Biochemist: The target is a barstar family protein from Psychrobacter: MKQANMNQEAIAQEAMDQQAMNQKSISQAIHYVNQDHINQNGTALVADIPPTAVTIPVGDTLDKTTLLTSLAHACDFPSYFSHNWDSAWDCLTDSEVVHLTLDLTVVKRINTEDFNVFKSIIEDAYRDFGKPQLWVIVPSEDEV

The starting antibody Fv, numbered sequentially along each chain, is: VH: QITLKESGPTLVKPTQTLTLTCTVSGFSLTSKLVHWIRQPPGKALEWLGVIKILGAKFYNAAFMSRLTITKDNSKNQVVLTMNNMDPVDTATYYCARMEPTLRYFDYWGQGTLVTVSS VL: DIQMTQSPSSLSASVGDRVTITCKASQDIDDDLAWYQQKPGKAPKLLIYDASTRFTGVPDRFSGSGYGTDFTFTISSLQPEDIATYFCQQNYYLQATFGQGTKLEIK

A model of the two together, with the target as the first chain:
């Protein structure tokens, strides 16, 4: 009994090790970039945001409607795009866009619940299809 | 009322092509995903694939060489085609609707048993 | 692929008993786990999603818990109509994988 359990543990550990290696890229769908690092280092934060990144246009408010509209514009969604999260995920996973930026430093109001769903759409797409990745630019720590 | 129903042959000979149709009601194929899932007798459910809202396909790698999923939005139909059937493909075949952002299957067809034998 | 290992494979219990079924994922899947009930000759029904959230209309006696790799499904007081096979499913990836099921019988 103990020998059989030890062999099964070794086999299970090898499968888990292989699965963990396959999953390493998932945690890197969303990246946060501090506005300070762009100003302080000059060129260092340019290397943090891929030069091919597409800007998601932003206005004063981020909510479900503005996020879906802006994502559709940035990724050139079809004109028949149904403005809902499922359609966004579907169009996003068919898009050729691999890198996105979202500049929160110019936004005045954020619906946190809607923004969390938006991020989960990006994370789900990246997890299954390897794209896109999102860079979120946030205000510097010195600004309240 | 949301329903899904699988239809097609229940007996297929080895090497033949299986075609199953899932007919849906109570929702639109332009807004929800329908997946194909099978269950060999006495074994775990096995995911086969999905056709996305805009028509792109995502298949289980183990079956992708012989699997095709298509849909007709106007007929409310999702069609599974599987080439080169083998006795190990004997299973109950289900179509199931996925709740989109949470990725669980909230509605299932009743399933159809497909037996592959000479 | 994420492997889902379910135990026990079968279980026999009396009406009113507390029943516990476990599901182990081969990797961390956060709380992206669902539980289904499948009665003989019938399609699966969703009971629990996000590891612990009951689906609409599901009785309070059904519950789930867990995070990461180890998940538990509980029937607090078994009823005669609970004869079924119970499955877990990971929904961390779009390609779902399922536990092999636990067949529940009533004495």
């Amino acid at each position: 009994m103990k020998q059989a359990n030890m062999n099964q543990e070794a086999i299970a550990q090898e499968a888990m090790d292989q699965q963990a290696m396959n999953q390493k890229s998932i945690s890197q769908a969303i990246h946060y970039v501090n506005q300070d690092h762009i100003n302080q280092n000059g060129t260092a934060l340019v290397a943090d945001i891929p030069p091919t990144a597409v800007t998601i246009p932003v206005g004063d408010t981020l909510d479900k409607t503005t996020l879906l509209t802006s994502l559709a514009h940035a990724c050139d969604f079809p004109s028949y795009f149904s403005h809902n999260w499922d359609s966004a995920w579907d169009c996003l996973t068919d898009s050729e866009v691999v890198h996105l930026t979202l500049d929160l430093t110019v936004v005045k109001r954020i619906n946190t619940e809607d923004f969390n769903v938006f991020k989960s759409i990006i994370e789900d797409a990246y997890r299954d299809f390897g794209k896109p990745q999102l860079w979120v630019i946030v205000p510097s720590e010195d600004e309240v | 009322q949301i329903t899904l129903k699988e239809s097609g042959p229940t007996l297929v000979k080895p090497t033949q092509t299986l075609t199953l149709t899932c007919t849906v009601s109570g929702f639109s194929l332009t807004s929800k995903l329908v997946h194909w899932i099978r269950q060999p007798p006495g074994k775990a459910l096995e995911w086969l694939g999905v056709i996305k809202i805009l028509g792109a396909k995502f298949y289980n790698a183990a079956f992708m060489s012989r699997l095709t999923i298509t849909k007709d939005n106007s007929k409310n139909q999702v069609v599974l085609t599987m080439n080169n059937m083998d006795p190990v493909d004997t299973a109950t075949y289900y179509c199931a609707r996925m709740e989109p952002t949470l990725r669980y299957f909230d509605y299932w067809g009743q399933g159809t048993l497909v037996t592959v034998s000479s | 692929d994420i492997q889902m290992t379910q135990s026990p494979s079968s279980l026999s219990a009396s009406v009113g008993d507390r029943v516990t079924i476990t599901c182990k994922a081969s990797q961390d899947i956060d709380d992206d786990l669902a539980w289904y009930q499948q009665k003989p000759g019938k399609a699966p029904k969703l009971l629990i999603y996000d590891a612990s959230t009951r689906f609409t209309g599901v009785p309070d006696r059904f519950s789930g818990s867990g995070y990461g790799t180890d998940f538990t499904f509980t029937i607090s007081s078994l009823q005669p109509e609970d004869i079924a096979t119970y499955f877990c499913q990971q929904n961390y990836y779009l390609q779902a994988t399922f536990g092999q099921g636990t067949k529940l019988e009533i004495k």

Structural biologist: All structures and binding effects here are computed predictions, not experimental measurements.

Biochemist: What does heavy Arg103 to Asn do in CDR-H3?

Structural biologist: The starting antibody has no reliable pose, so the arginine's partners are unknown. The variant is disfavored by the calculation, and its own uncertain placement offers no explanation.

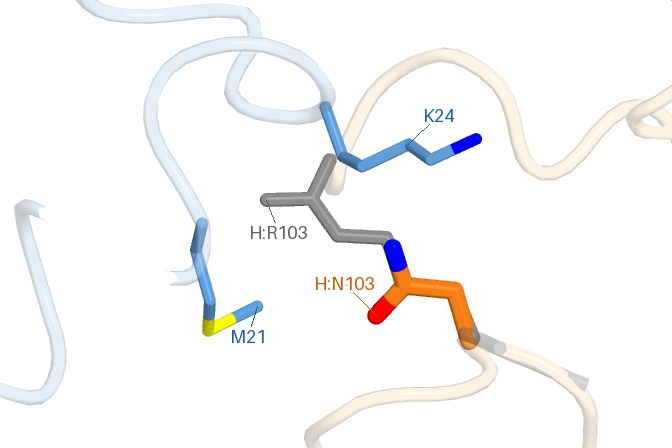
Heavy Arg103 to Asn near target Met21 and Lys24, parent overlaid on the variant's pose, with the old side chain gray, the new orange and target residues blue. Here and below, any dashes link polar atoms that lie close in one sampled model; some don't hold up in repeat predictions, and the text doesn't count them.

Biochemist: And heavy Lys52 to Leu, in CDR-H2?

Structural biologist: The lysine has no assignable contacts either. This variant is predicted to bind more weakly, with no dependable structure to show why.

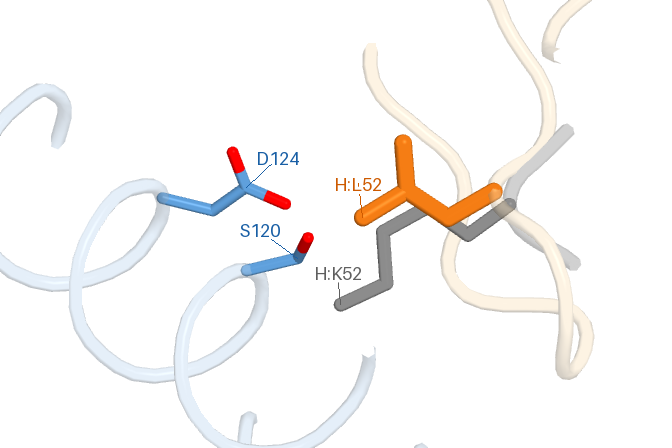
Heavy Lys52 to Leu near target Ser120 and Asp124, parent overlaid on the variant's pose.

Biochemist: What about heavy Arg103 to Lys with light Tyr92 to Gln, in CDR-L3?

Structural biologist: Neither original residue can be placed against the target. The pair underperforms in silico and leaves the pose unresolved. Lysine keeps the charge, but either mutation could be responsible.

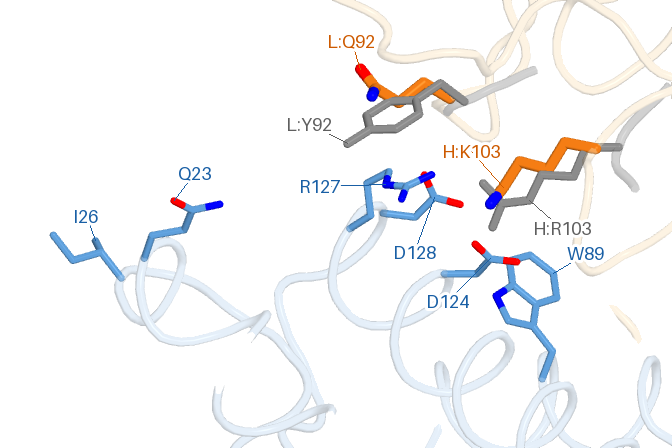
Heavy Arg103 to Lys and light Tyr92 to Gln, with target Trp89, Asp124, Arg127 and Asp128.

Biochemist: Next door, light Tyr93 to Asp?

Structural biologist: What the tyrosine touches is unclear. Swapping its ring for a small acid is expected to reduce affinity, though the docking is too uncertain to supply a reason.

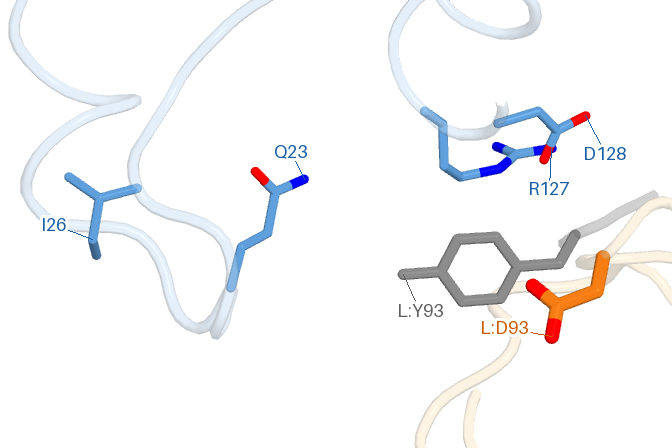
Light Tyr93 to Asp, with target Gln23, Ile26, Arg127 and Asp128.

Biochemist: How does light Gln27 to Ile fare, in CDR-L1?

Structural biologist: The glutamine's surroundings are equally uncertain. The prediction is essentially unchanged, still without a trustworthy pose, so the starting antibody remains the parent sequence.

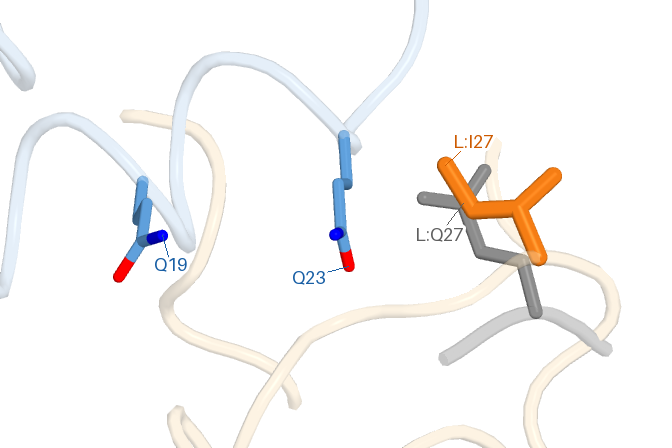
Light Gln27 to Ile, with target Gln19 and Gln23.

Biochemist: Heavy Ile53 to Leu together with heavy Ala56 to Ser?

Structural biologist: Both CDR-H2 residues begin without defined partners. The variant is favored by the calculation and becomes the parent sequence. It has a credible pose: heavy Leu53 rests against target Asp90 and makes a backbone hydrogen bond to it, while heavy Ser56 hydrogen-bonds to target Asp94. The added hydroxyl plausibly suits that acid, but the two contributions cannot be separated.

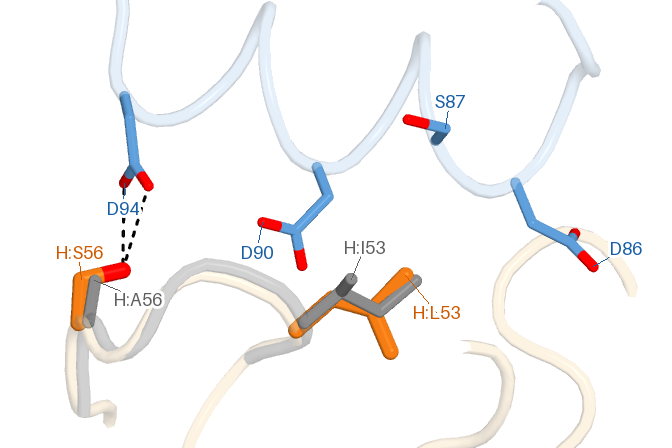
Heavy Ile53 to Leu and Ala56 to Ser, with target Asp86, Ser87, Asp90 and Asp94.

Biochemist: What happens with heavy Leu54 to His, in the same loop?

Structural biologist: The leucine lies against target Tyr80 and Cys91, with a backbone hydrogen bond to target Asp90. The histidine variant is predicted to bind more tightly and is carried forward. Heavy His54 keeps only the Tyr80 contact, but heavy Arg103 gains a salt bridge to target Asp124. A polar ring may suit this acidic neighborhood, or let the antibody settle differently.

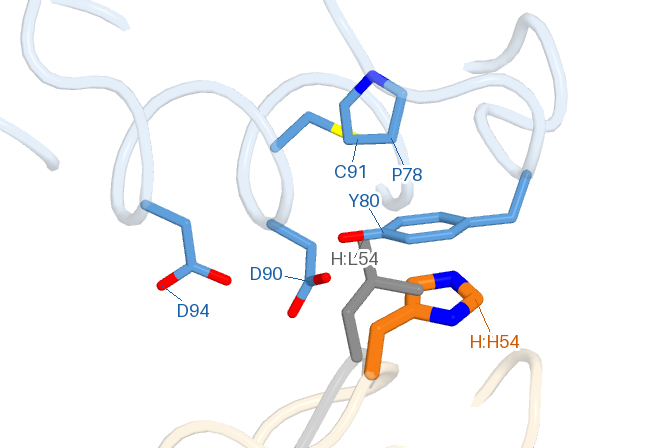
Heavy Leu54 to His, with target Tyr80, Asp90 and Cys91.

Biochemist: And heavy Leu53 to Arg?

Structural biologist: Leucine has its packing and backbone bond with target Asp90. With arginine, the modelled interface deteriorates. The new side chain forms a salt bridge with Asp90 and touches target Asp86, and heavy His54 also reaches Asp90. However, heavy Leu33, Pro100 and Thr101 lose their packing against target Trp89, Asp86 and Trp85, respectively. The charge pair apparently comes at the expense of fit elsewhere.

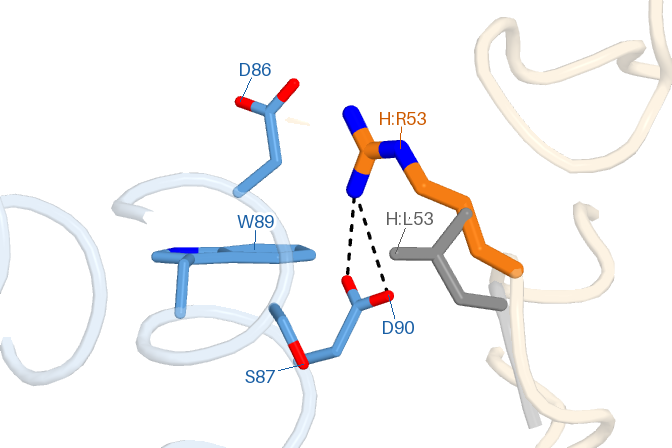
Heavy Leu53 to Arg, with target Asp86, Ser87, Trp89 and Asp90.

Biochemist: Suppose heavy Pro100 to Leu is combined with light Tyr92 to Gln?

Structural biologist: The CDR-H3 proline sits against target Asp86 and Trp89; the tyrosine meets target Arg127 through packing and a backbone hydrogen bond. This combination is strongly disfavored by the calculation. Both replacements keep those contacts, and heavy Leu53 reaches target Asp86, but heavy Thr101 loses target Trp85 and its backbone bond to Asp86. Proline's rigidity may shape the loop, although neither mutation is tested alone.

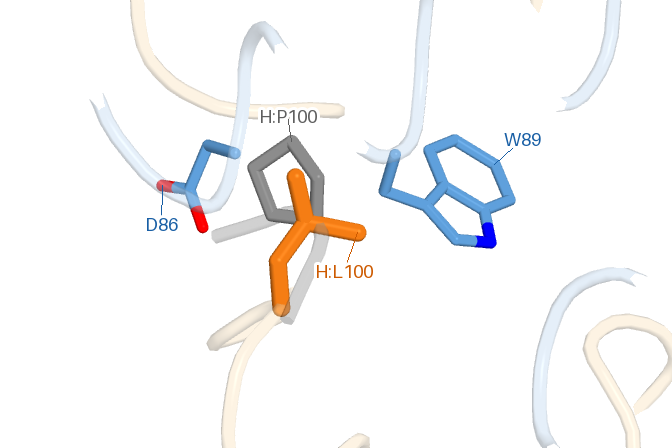
Heavy Pro100 to Leu, with target Asp86 and Trp89.

Biochemist: What about heavy His54 to Tyr?

Structural biologist: Histidine leans on Tyr80, in a target loop. The variant is predicted to bind far more weakly and can no longer be placed reliably. The larger ring may not fit where histidine and leucine do, but no contacts confirm that.

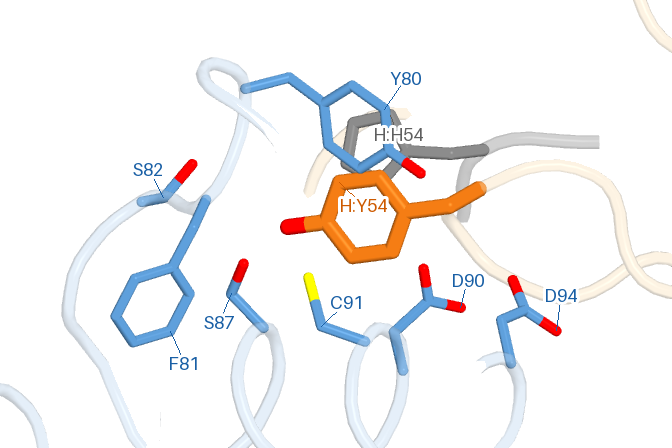
Heavy His54 to Tyr, overlaid on the parent's pose, with target Tyr80, Asp90, Cys91 and Asp94.

Biochemist: Heavy His54 to Leu plus heavy Met98 to Thr?

Structural biologist: Histidine touches target Tyr80, while the CDR-H3 methionine has no consistent target partner. The variant underperforms in silico. Heavy Leu54 contacts target Tyr80 and Asp90 and regains its backbone bond; heavy Thr98 makes no lasting contact. Heavy Thr101 shifts from target Trp85 to Trp89 and loses its backbone bond to target Asp86. Leucine already trails histidine here, so the threonine mutation need not be at fault.

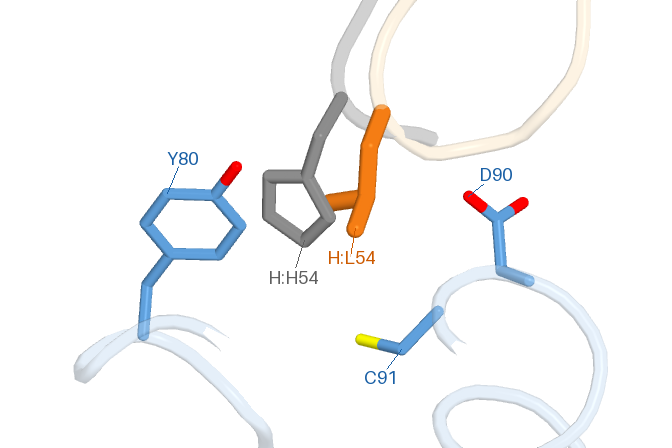
Heavy His54 to Leu, with target Tyr80, Asp90 and Cys91.

Biochemist: How about heavy Arg103 to His?

Structural biologist: Arginine forms salt bridges with target Asp124 and Asp128, despite lying near the positive target Arg127. The mutation is expected to reduce affinity sharply. Histidine only grazes Asp128, and heavy Thr101 loses its packing against target Trp85 and backbone bond to target Asp86. Spanning these acids probably takes a long, positive side chain, which also fits the asparagine result.

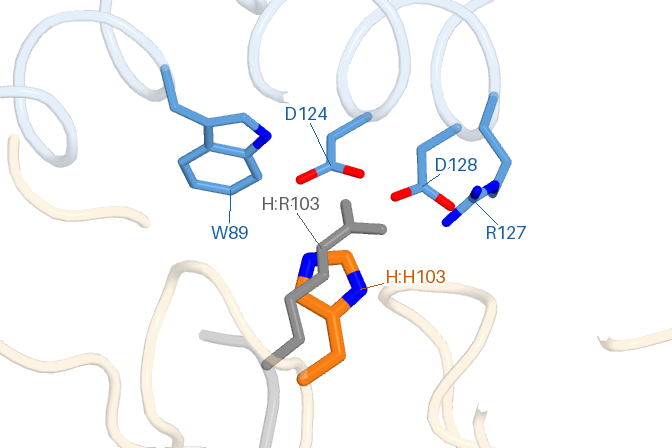
Heavy Arg103 to His, with target Trp89, Asp124, Arg127 and Asp128.

Biochemist: And heavy Lys52 to Gly?

Structural biologist: In this parent sequence, lysine lies against target Trp89, hydrogen-bonds to target Thr93 and forms a salt bridge with target Asp94. Glycine is heavily disfavored by the calculation, and no convincing pose remains. Lysine seems to supply both a hydrocarbon stem for the ring and a charged tip for the acid. Glycine offers neither, and the earlier leucine lacks the charge.

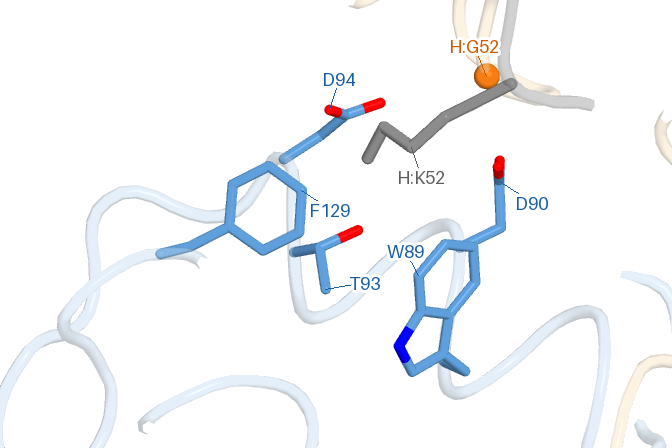
Heavy Lys52 to Gly, overlaid on the parent's pose, with target Trp89, Thr93 and Asp94.

Biochemist: What of heavy His54 to Leu with heavy Thr101 to Ala?

Structural biologist: Histidine meets target Tyr80. The CDR-H3 threonine nestles against target Trp85, Asp86 and Ile121, hydrogen-bonding to Asp86 through both side chain and backbone. The modelled interface deteriorates greatly. Heavy Leu54 recovers its contacts with target Tyr80, Cys91 and Asp90, and heavy Lys52 also touches Asp90, but alanine keeps only the backbone bond. Losing threonine's hydroxyl and methyl probably adds to the cost of restoring leucine.

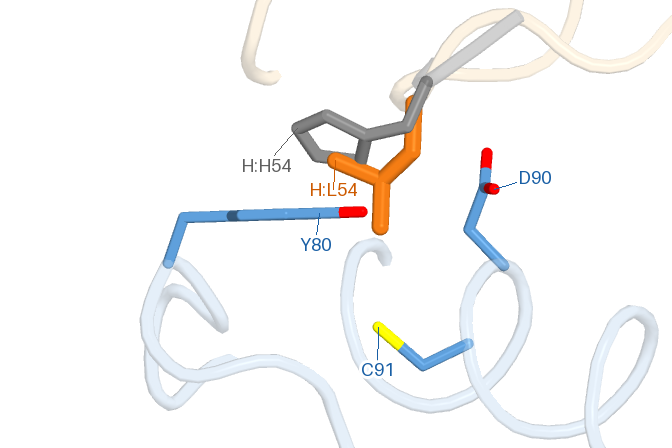
Heavy His54 to Leu, beside target Tyr80, Asp90 and Cys91.

Biochemist: What does heavy Glu99 to Gln do?

Structural biologist: This CDR-H3 glutamate sits near target Asp86, which is also negative. The variant outperforms the parent sequence in silico and replaces it. Glutamine rests against Asp86 and hydrogen-bonds to it, so an amide of similar size likely turns repulsion into attraction.

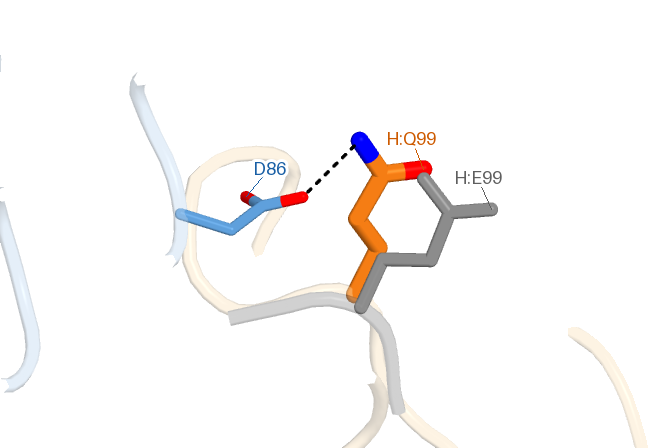
Heavy Glu99 to Gln, with target Asp86.

Biochemist: Which sequence comes out best overall?

Structural biologist: The one with heavy Ile53 to Leu, Leu54 to His, Ala56 to Ser and Glu99 to Gln. It has a confidently modelled interface and is predicted to bind far more tightly than the start: VH: QITLKESGPTLVKPTQTLTLTCTVSGFSLTSKLVHWIRQPPGKALEWLGVIKLHGSKFYNAAFMSRLTITKDNSKNQVVLTMNNMDPVDTATYYCARMQPTLRYFDYWGQGTLVTVSS VL: DIQMTQSPSSLSASVGDRVTITCKASQDIDDDLAWYQQKPGKAPKLLIYDASTRFTGVPDRFSGSGYGTDFTFTISSLQPEDIATYFCQQNYYLQATFGQGTKLEIK

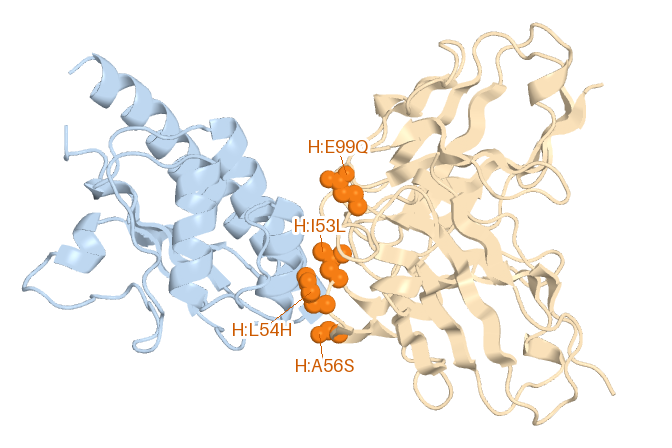
The whole final complex, target pale blue and antibody pale orange, with side chains that differ from the start as orange spheres.

Biochemist: So what does this target want from a binder?

Structural biologist: The predictions favor positive charges and hydrogen-bond donors facing its acidic helices, with close packing around its aromatic residues. In the heavy chain, that means Lys52 for target Trp89, Thr93 and Asp94; Arg103 for target Asp124 and Asp128; and Thr101 for target Trp85, Asp86 and Ile121. Neutral heavy Gln99 suits target Asp86, and the compact ring of heavy His54 suits target Tyr80.

Heavy Leu53, Ser56 and Pro100 support this arrangement, though their individual contributions are less certain. Heavy Leu33, heavy Phe58 and light Leu94 provide hydrophobic cover for target Trp89 and Phe129, while light Tyr92 and Tyr93 lie against target Arg127.

The calculations disfavor an acid at heavy 99, tyrosine at heavy 54, shorter uncharged residues at heavy 52 or 103, and an added salt bridge that costs packing against the target's tryptophans.